Interviewer: The target is tRNA(adenine(34)) deaminase: MDKFMQAAIDQARQGLAAGGIPIGSVLVKDGQIVGVGHNRRVQDGDPITHAEIDCLRRAGRIGSYRGTTLYSTLMPCYLCAGAVVQFGIKRVLAGESQTFSGAREFMEHHGVEVIDLNLSECQTMMREFIAQKPELWYEDIGQL

The starting binder is an antibody Fv: VH: EVQLVESGGGLVQPGGSLRLSCAASGLLLSTRPTRWVRQAPGKGLEWVSLILVNGDISYADSVKGRFIISRHNSKNILYLQMNSLRAEDTAVYFCARSNKTGTLGVWGQGTAVTVSA VL: DIQLTQSPSFLSASVGDRVTITCRASQGVDIVLAWYQQKPGRAPKLLIYAASKLESGVPSRFSGSGSGTVFTLTISSLQPEDFATYYCQQYLENPYTFGQGTKLEIK

Predicted starting complex, target first:
Amino acid sequence: MDKFMQAAIDQARQGLAAGGIPIGSVLVKDGQIVGVGHNRRVQDGDPITHAEIDCLRRAGRIGSYRGTTLYSTLMPCYLCAGAVVQFGIKRVLAGESQTFSGAREFMEHHGVEVIDLNLSECQTMMREFIAQKPELWYEDIGQL
Amino acid sequence: EVQLVESGGGLVQPGGSLRLSCAASGLLLSTRPTRWVRQAPGKGLEWVSLILVNGDISYADSVKGRFIISRHNSKNILYLQMNSLRAEDTAVYFCARSNKTGTLGVWGQGTAVTVSA
Amino acid sequence: DIQLTQSPSFLSASVGDRVTITCRASQGVDIVLAWYQQKPGRAPKLLIYAASKLESGVPSRFSGSGSGTVFTLTISSLQPEDFATYYCQQYLENPYTFGQGTKLEIK
Repeated sequence: MDKFMQAAIDQARQGLAAGGIPIGSVLVKDGQIVGVGHNRRVQDGDPITHAEIDCLRRAGRIGSYRGTTLYSTLMPCYLCAGAVVQFGIKRVLAGESQTFSGAREFMEHHGVEVIDLNLSECQTMMREFIAQKPELWYEDIGQL
Repeated sequence: EVQLVESGGGLVQPGGSLRLSCAASGLLLSTRPTRWVRQAPGKGLEWVSLILVNGDISYADSVKGRFIISRHNSKNILYLQMNSLRAEDTAVYFCARSNKTGTLGVWGQGTAVTVSA
Repeated sequence: DIQLTQSPSFLSASVGDRVTITCRASQGVDIVLAWYQQKPGRAPKLLIYAASKLESGVPSRFSGSGSGTVFTLTISSLQPEDFATYYCQQYLENPYTFGQGTKLEIK
């Protein structure tokens, strides 16, 4: 695993260790990580701070998102996909989409190139979390 | 039965024009990015042009201003209009469609273009 | 653009041999690398994606490994149908670029 998706996985595991949903993201510009984040629903009591939102917040005001790539361990949901489209992020690499299909078509219809790496580590991490805390997961995706 | 079938290749003089077609069946070209990739005789694979789901387009530098990619969604056909052809454009031209993983999972069999005086 | 260089460019081997083909990228491509097989007069066929994942329907004798800038394709026991040209291809960023190819011939 190279440094960018591995950094997103590290963020996911950091979130898990703090009792949260194991989803992580990094933002890359010019070969450099400019933001990292993880799902903070549990840690901060914040239902809208998904990994991608936390990543963008922690990247801060970088001027333009043009030429950036977003790595997420899970396919972005509609909330996060809206931020991707709004800020002109044109390339998204997802670790997996088997546990959650997300908003892939929405992003693609708005000119985002979406790559699903289909990584077993990402799938296993989510499957194990969902098996252990299913109500927390279904709350996060609005399916209680 | 998923299929891409290219057509429109042939022999043409330098400075001439050709229009290639790629007809798709068993899949919709509008739902994934589609590319033209060419292969000169005895040579490797070279990307030529891309059209995204939303219709955004890009070209290899070697063909910019001369080639025009387009997609007719209801006919499910991808086109490549090739103008001001040069000897170095001689190649087999493939259309290729991305799969979910972003790789080129579906290819046509190619159509041959020869540019010779 | 990201340049990919394959080694060797030509490889001669016998049925039953184990062969390895290397692909080197001019800059890191994470694991976002694919391998294709092409027989003469035919379209390329996807074998491996994400550096190591086998495409559906591809025999298990094919395997891939690597990350960053160095990748390998291995065929564990060559079959007659494996004599072809092999290409690596990065799909991390546009333009997608291909290695120059490795021609695998029967000895």

Where do they meet?

Designer: Mainly along the target's strand from E113 to D116, the loop after it, and the neighboring R91, L93, R104 and E108. Binder residues carry HC or LC for heavy or light chain, numbered sequentially along each; the rest are the target's. Nothing here has been made or assayed, so structures and binding effects alike are predictions. Each mutant is compared with the reference, the best design up to that point.

Interviewer: What does LC D30E do?

Designer: It ranks lower than the starting design. In CDR-L1, LC D30 rests against D2. Glutamate reaches further, touching K3 and F4 and hydrogen bonding to the K3 backbone, but its negative charge sits close to that of D2. The repulsion may outweigh the added contact.

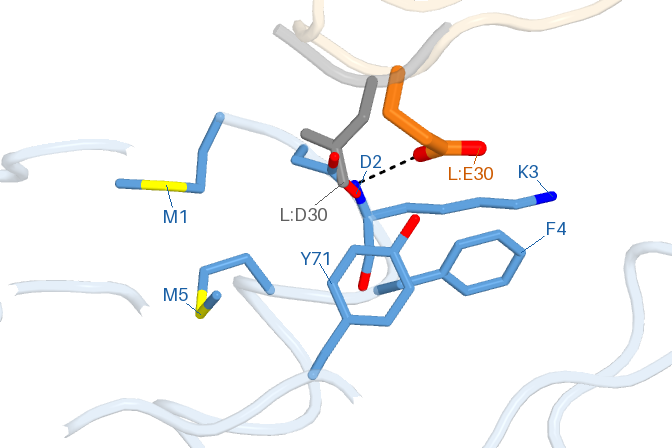
LC D30E near target D2, K3 and F4, with the old side chain gray, the new one orange and target residues blue. Dashes in these pictures mark polar contacts in a single prediction; the discussion ignores those that don't recur across predictions.

Interviewer: And LC K53N, in CDR-L2?

Designer: Computed binding goes up, and this becomes the reference. Asparagine keeps the lysine's hydrogen bond to the N118 backbone. It no longer lies against N118, but framework residue LC Y49 now does, and HC N54 gains contact with H109. A short, neutral side chain seems sufficient for that bond and may leave its neighbor more room.

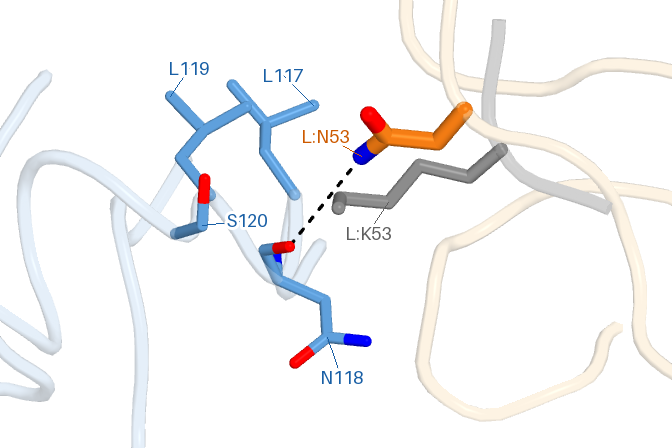
LC K53N beside target L117, N118 and L119.

Interviewer: How about HC N54G + LC N94F?

Designer: The calculation strongly disfavors the pair. In the reference, HC N54 in CDR-H2 sits against H109 and G111, and LC N94 in CDR-L3 hydrogen bonds to E113. Glycine has no side chain, and phenylalanine cannot make that bond. The mutant has no reliable modelled pose, and either mutation could be responsible.

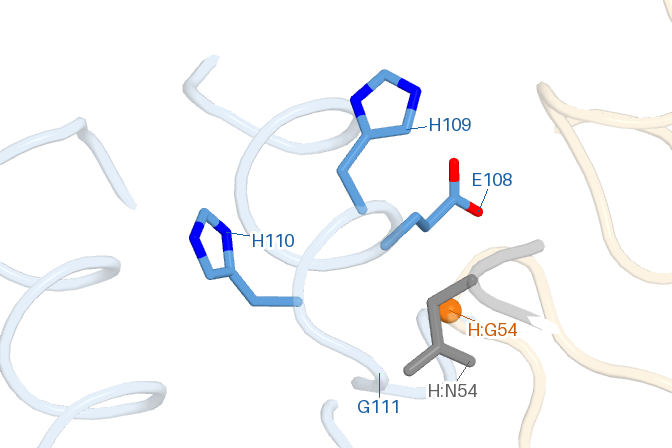
HC N54G with target H109 and G111.

Interviewer: What about LC D30E, now that LC N53 is in place?

Designer: It ranks lower. In this reference, LC D30 nestles against K3 and F4 and hydrogen bonds to the backbone of F4 and M5. Glutamate shifts the bonding to K3 and F4 and brings its charge near D2. Aspartate is well suited to capping the exposed backbone at the start of a helix, which may be its role here.

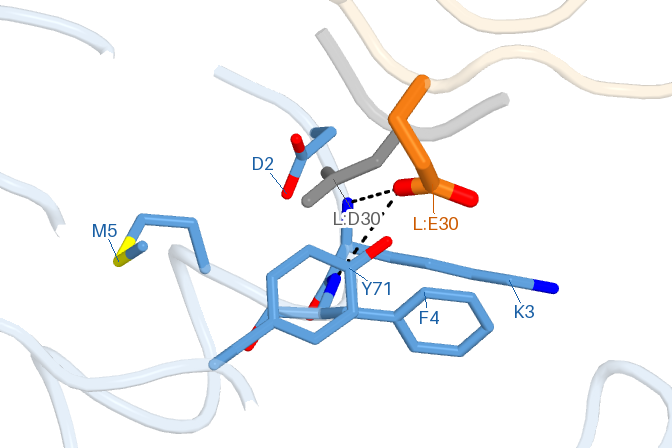
LC D30E among target D2, K3, F4 and M5.

Interviewer: How does HC R32K + HC K100R fare?

Designer: Computed binding is about unchanged, so the reference stays. In CDR-H1, HC K32 gains a salt bridge to E108 while remaining near the positive R104. In CDR-H3, HC R100 keeps its backbone bond to R104 and adds a hydrogen bond to S97. However, it loses the lysine's salt bridge and backbone pairing with D116, and puts its own charge near R104. Gains and losses may cancel.

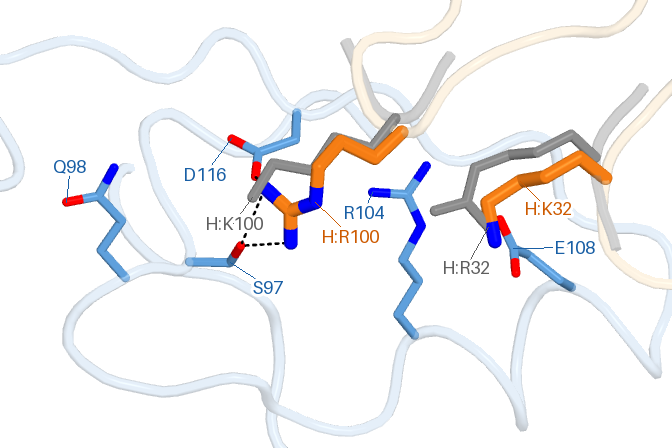
HC K100R and HC R32K with target S97, R104, E108 and D116.

Interviewer: And HC D56N + LC L92V?

Designer: The pair is predicted to be helpful, and both mutations join the reference. The contacts don't explain why. HC 56 only grazes G111 as either residue, and LC 92 keeps its backbone hydrogen bond to R91. Removing a charge or trimming a side chain could each matter, but neither is isolated.

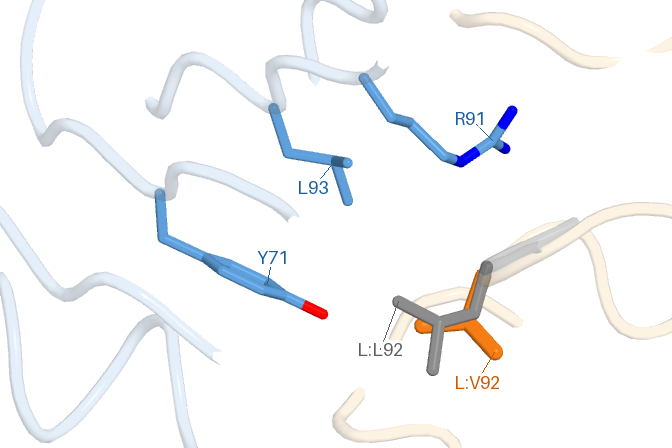
LC L92V near target Y71, R91 and L93.

Interviewer: What happens with HC R32M + HC N54D?

Designer: Together they are predicted to be harmless, with no real gain, and are not kept. Methionine removes the positive charge near R104 but hardly reaches R104 or E108. HC D54 retains the asparagine's contacts with H109 and G111 and adds a hydrogen bond to the G111 backbone. HC V53 also gains contact with H109, and HC K100 with R104, yet none of this shows in the ranking.

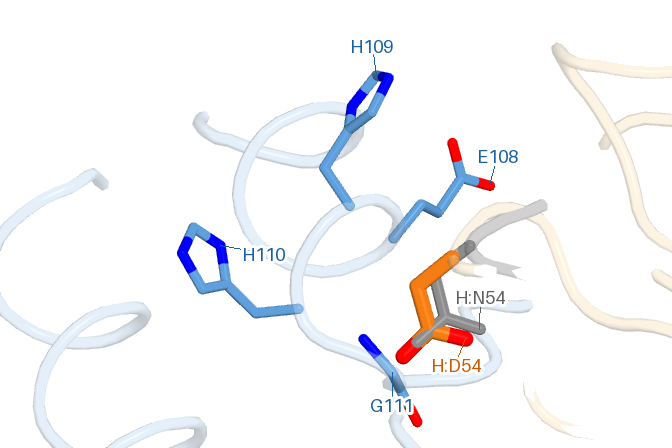
HC N54D beside target H109 and G111.

Interviewer: What about LC G28V, in CDR-L1?

Designer: It is favored by the calculation and becomes the reference. The glycine only brushes D2, whereas valine settles against F4. Covering part of that aromatic ring with a small hydrophobic side chain plausibly accounts for the gain.

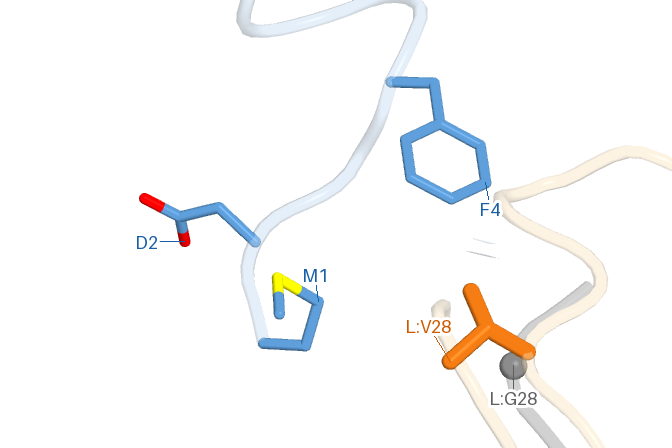
LC G28V with target D2 and F4.

Interviewer: And LC V92F?

Designer: Computed binding goes down. Phenylalanine keeps the backbone bond to R91 and reaches F4, but HC K100 loses its packing against D116, and LC V32 its contact with L117. The large ring may nudge the binder out of position, which would fit valine being in the preferred design over leucine too.

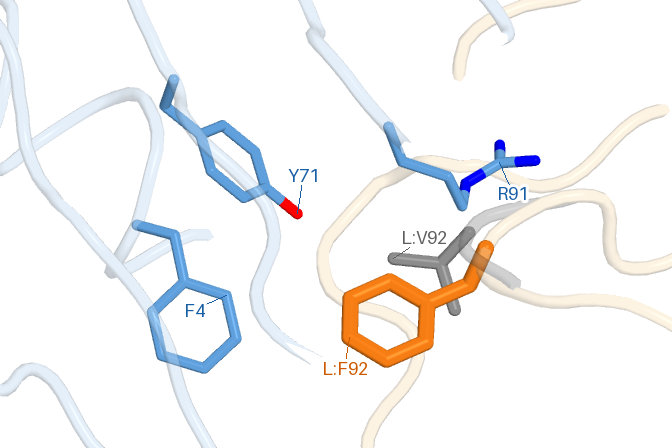
LC V92F near target F4, Y71 and R91.

Interviewer: How does LC D30E do alongside LC V28?

Designer: It ranks far lower. LC D30 holds the backbone of F4 and M5 in the reference, while the mutant gives no trustworthy pose to inspect. A poor fit of the longer side chain is plausible, though the contacts cannot explain the size of the drop.

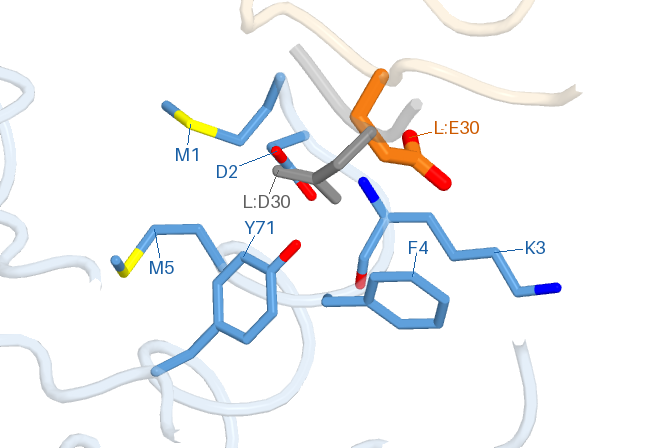
LC D30E with target D2, K3, F4 and M5.

Interviewer: What does HC L52K do, in CDR-H2?

Designer: It is predicted to be very harmful. Leucine lies against E113. Lysine might be expected to pair with that acid, but it loses the contact and only skims G111. E113 already has a salt bridge from HC R35, so it may need nonpolar cover more than another positive charge.

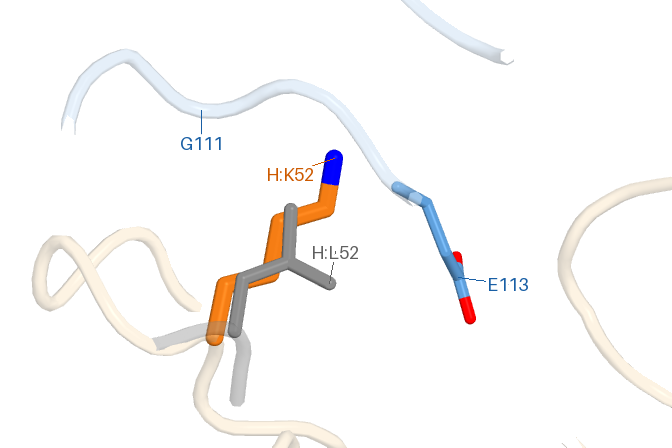
HC L52K near target G111 and E113.

Interviewer: And LC Y91F, in CDR-L3?

Designer: Computed binding falls sharply. Only a hydroxyl is removed, and the backbone bond to R91 survives, but the ring no longer rests on I115. The HC R35 salt bridge to E113 and the LC V32 contact with L117 also go. LC A50 now meets L117 and LC Y96 bonds to R91, suggesting a shifted interface. The hydroxyl has no evident bond to the target, so it may act by positioning the ring.

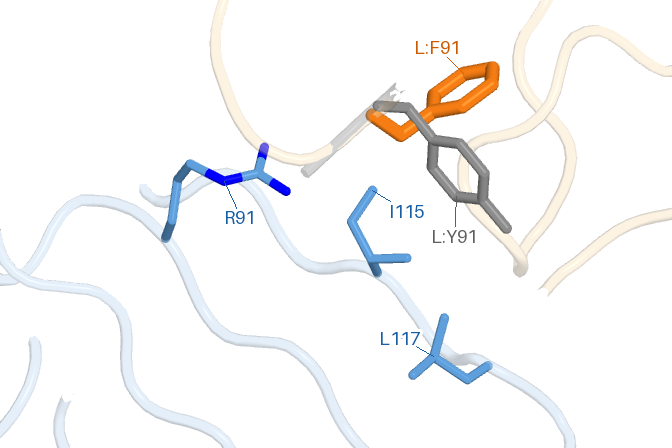
LC Y91F with target R91, I115 and L117.

Interviewer: What about HC N54A + LC D30E?

Designer: This mutant ranks far lower. Alanine keeps contact with H109 but loses G111. Glutamate gives up the backbone bonds to F4 and M5 and sits near the like charge of D2, while LC V28 comes off F4. LC D30E alone is already very costly in this reference, so the alanine's share is unclear.

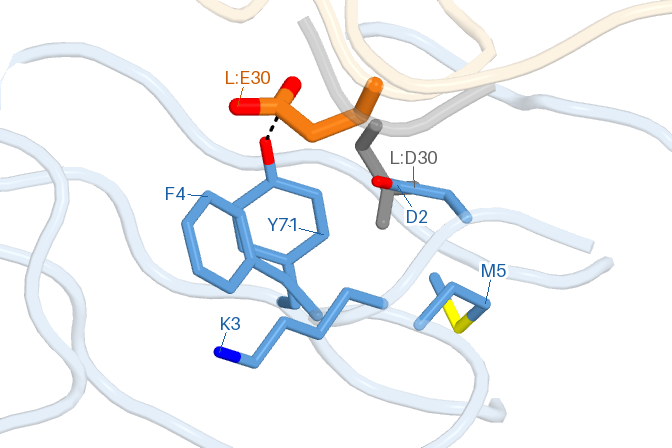
LC D30E beside target D2, F4 and M5.

Interviewer: And HC K100L + LC D30E?

Designer: The calculation disfavors it heavily, and no dependable pose emerges. In the reference, HC K100 lies against D116 and bonds through its backbone to R104 and D116, while LC D30 holds F4 and M5. Leucine could in principle keep those backbone bonds, and with LC D30E present its own effect cannot be read.

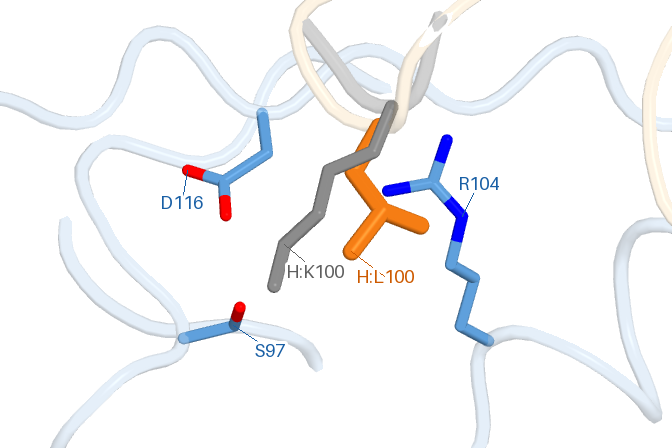
HC K100L near target S97, R104 and D116.

Interviewer: How does HC G102N fare, in CDR-H3?

Designer: It is predicted to be strongly harmful. Glycine scarcely touches I115. Asparagine presses against it and hydrogen bonds to R104 and the backbone of V114 and D116. Elsewhere, though, HC R35 loses its salt bridge to E113, HC V53 leaves E108, HC N54 leaves G111, and LC D30 ends up near the charge of D2. The added side chain probably levers the binder away from its other contacts.

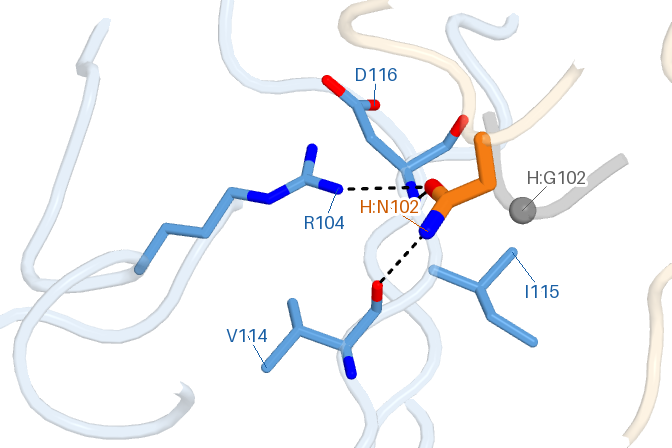
HC G102N with target R104, V114, I115 and D116.

Interviewer: What about HC V53R, in CDR-H2?

Designer: It ranks about level, and the reference stays. Valine simply touches E108. Arginine stretches along the helix, forming salt bridges with E105 and E108 and a hydrogen bond to H109. The cost of stripping water from these charges and fixing a flexible side chain may offset the new bonds.

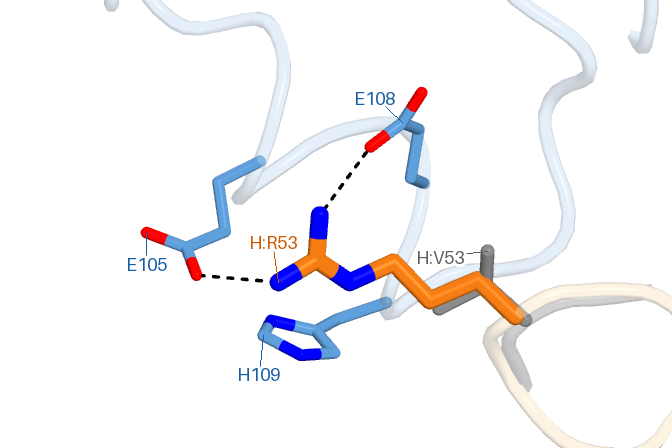
HC V53R beside target E105, E108 and H109.

Interviewer: Which design comes out best overall?

Designer: The one carrying HC D56N + LC G28V + LC K53N + LC L92V. It ranks far higher than the start, with a confidently predicted interface.

Its sequence is: VH: EVQLVESGGGLVQPGGSLRLSCAASGLLLSTRPTRWVRQAPGKGLEWVSLILVNGNISYADSVKGRFIISRHNSKNILYLQMNSLRAEDTAVYFCARSNKTGTLGVWGQGTAVTVSA VL: DIQLTQSPSFLSASVGDRVTITCRASQVVDIVLAWYQQKPGRAPKLLIYAASNLESGVPSRFSGSGSGTVFTLTISSLQPEDFATYYCQQYVENPYTFGQGTKLEIK

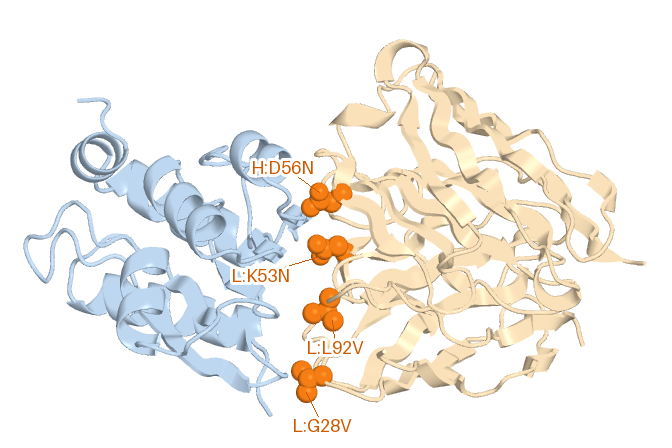
The whole final complex, with the target pale blue, the binder pale orange and side chains that differ from the start as orange spheres.

Interviewer: So what does this target want from a binder?

Designer: The predictions favor keeping E113 surrounded, with a salt bridge from HC R35, hydrogen bonds from LC N94 and LC Y96, and nonpolar cover from HC L52 and HC P33. Along the same strand, they favor tyrosine at LC 91 against I115 and glycine at HC 102, while HC K100 pairs with D116 through its backbone.

Near the target's N terminus, they favor a small hydrophobic residue at LC 28 against F4 and aspartate at LC 30 for the backbone of F4 and M5. At N118, neutral LC N53 works alongside LC Y49. LC 92 bonds to R91 through its backbone and does better as valine than phenylalanine. HC 32 and HC 53 appear tolerant, and added salt bridges there bring no net predicted gain.

The calculations argue against glutamate at LC 30, lysine at HC 52, removing the LC Y91 hydroxyl, and added bulk at LC 92 or HC 102, where new local contacts come with losses elsewhere.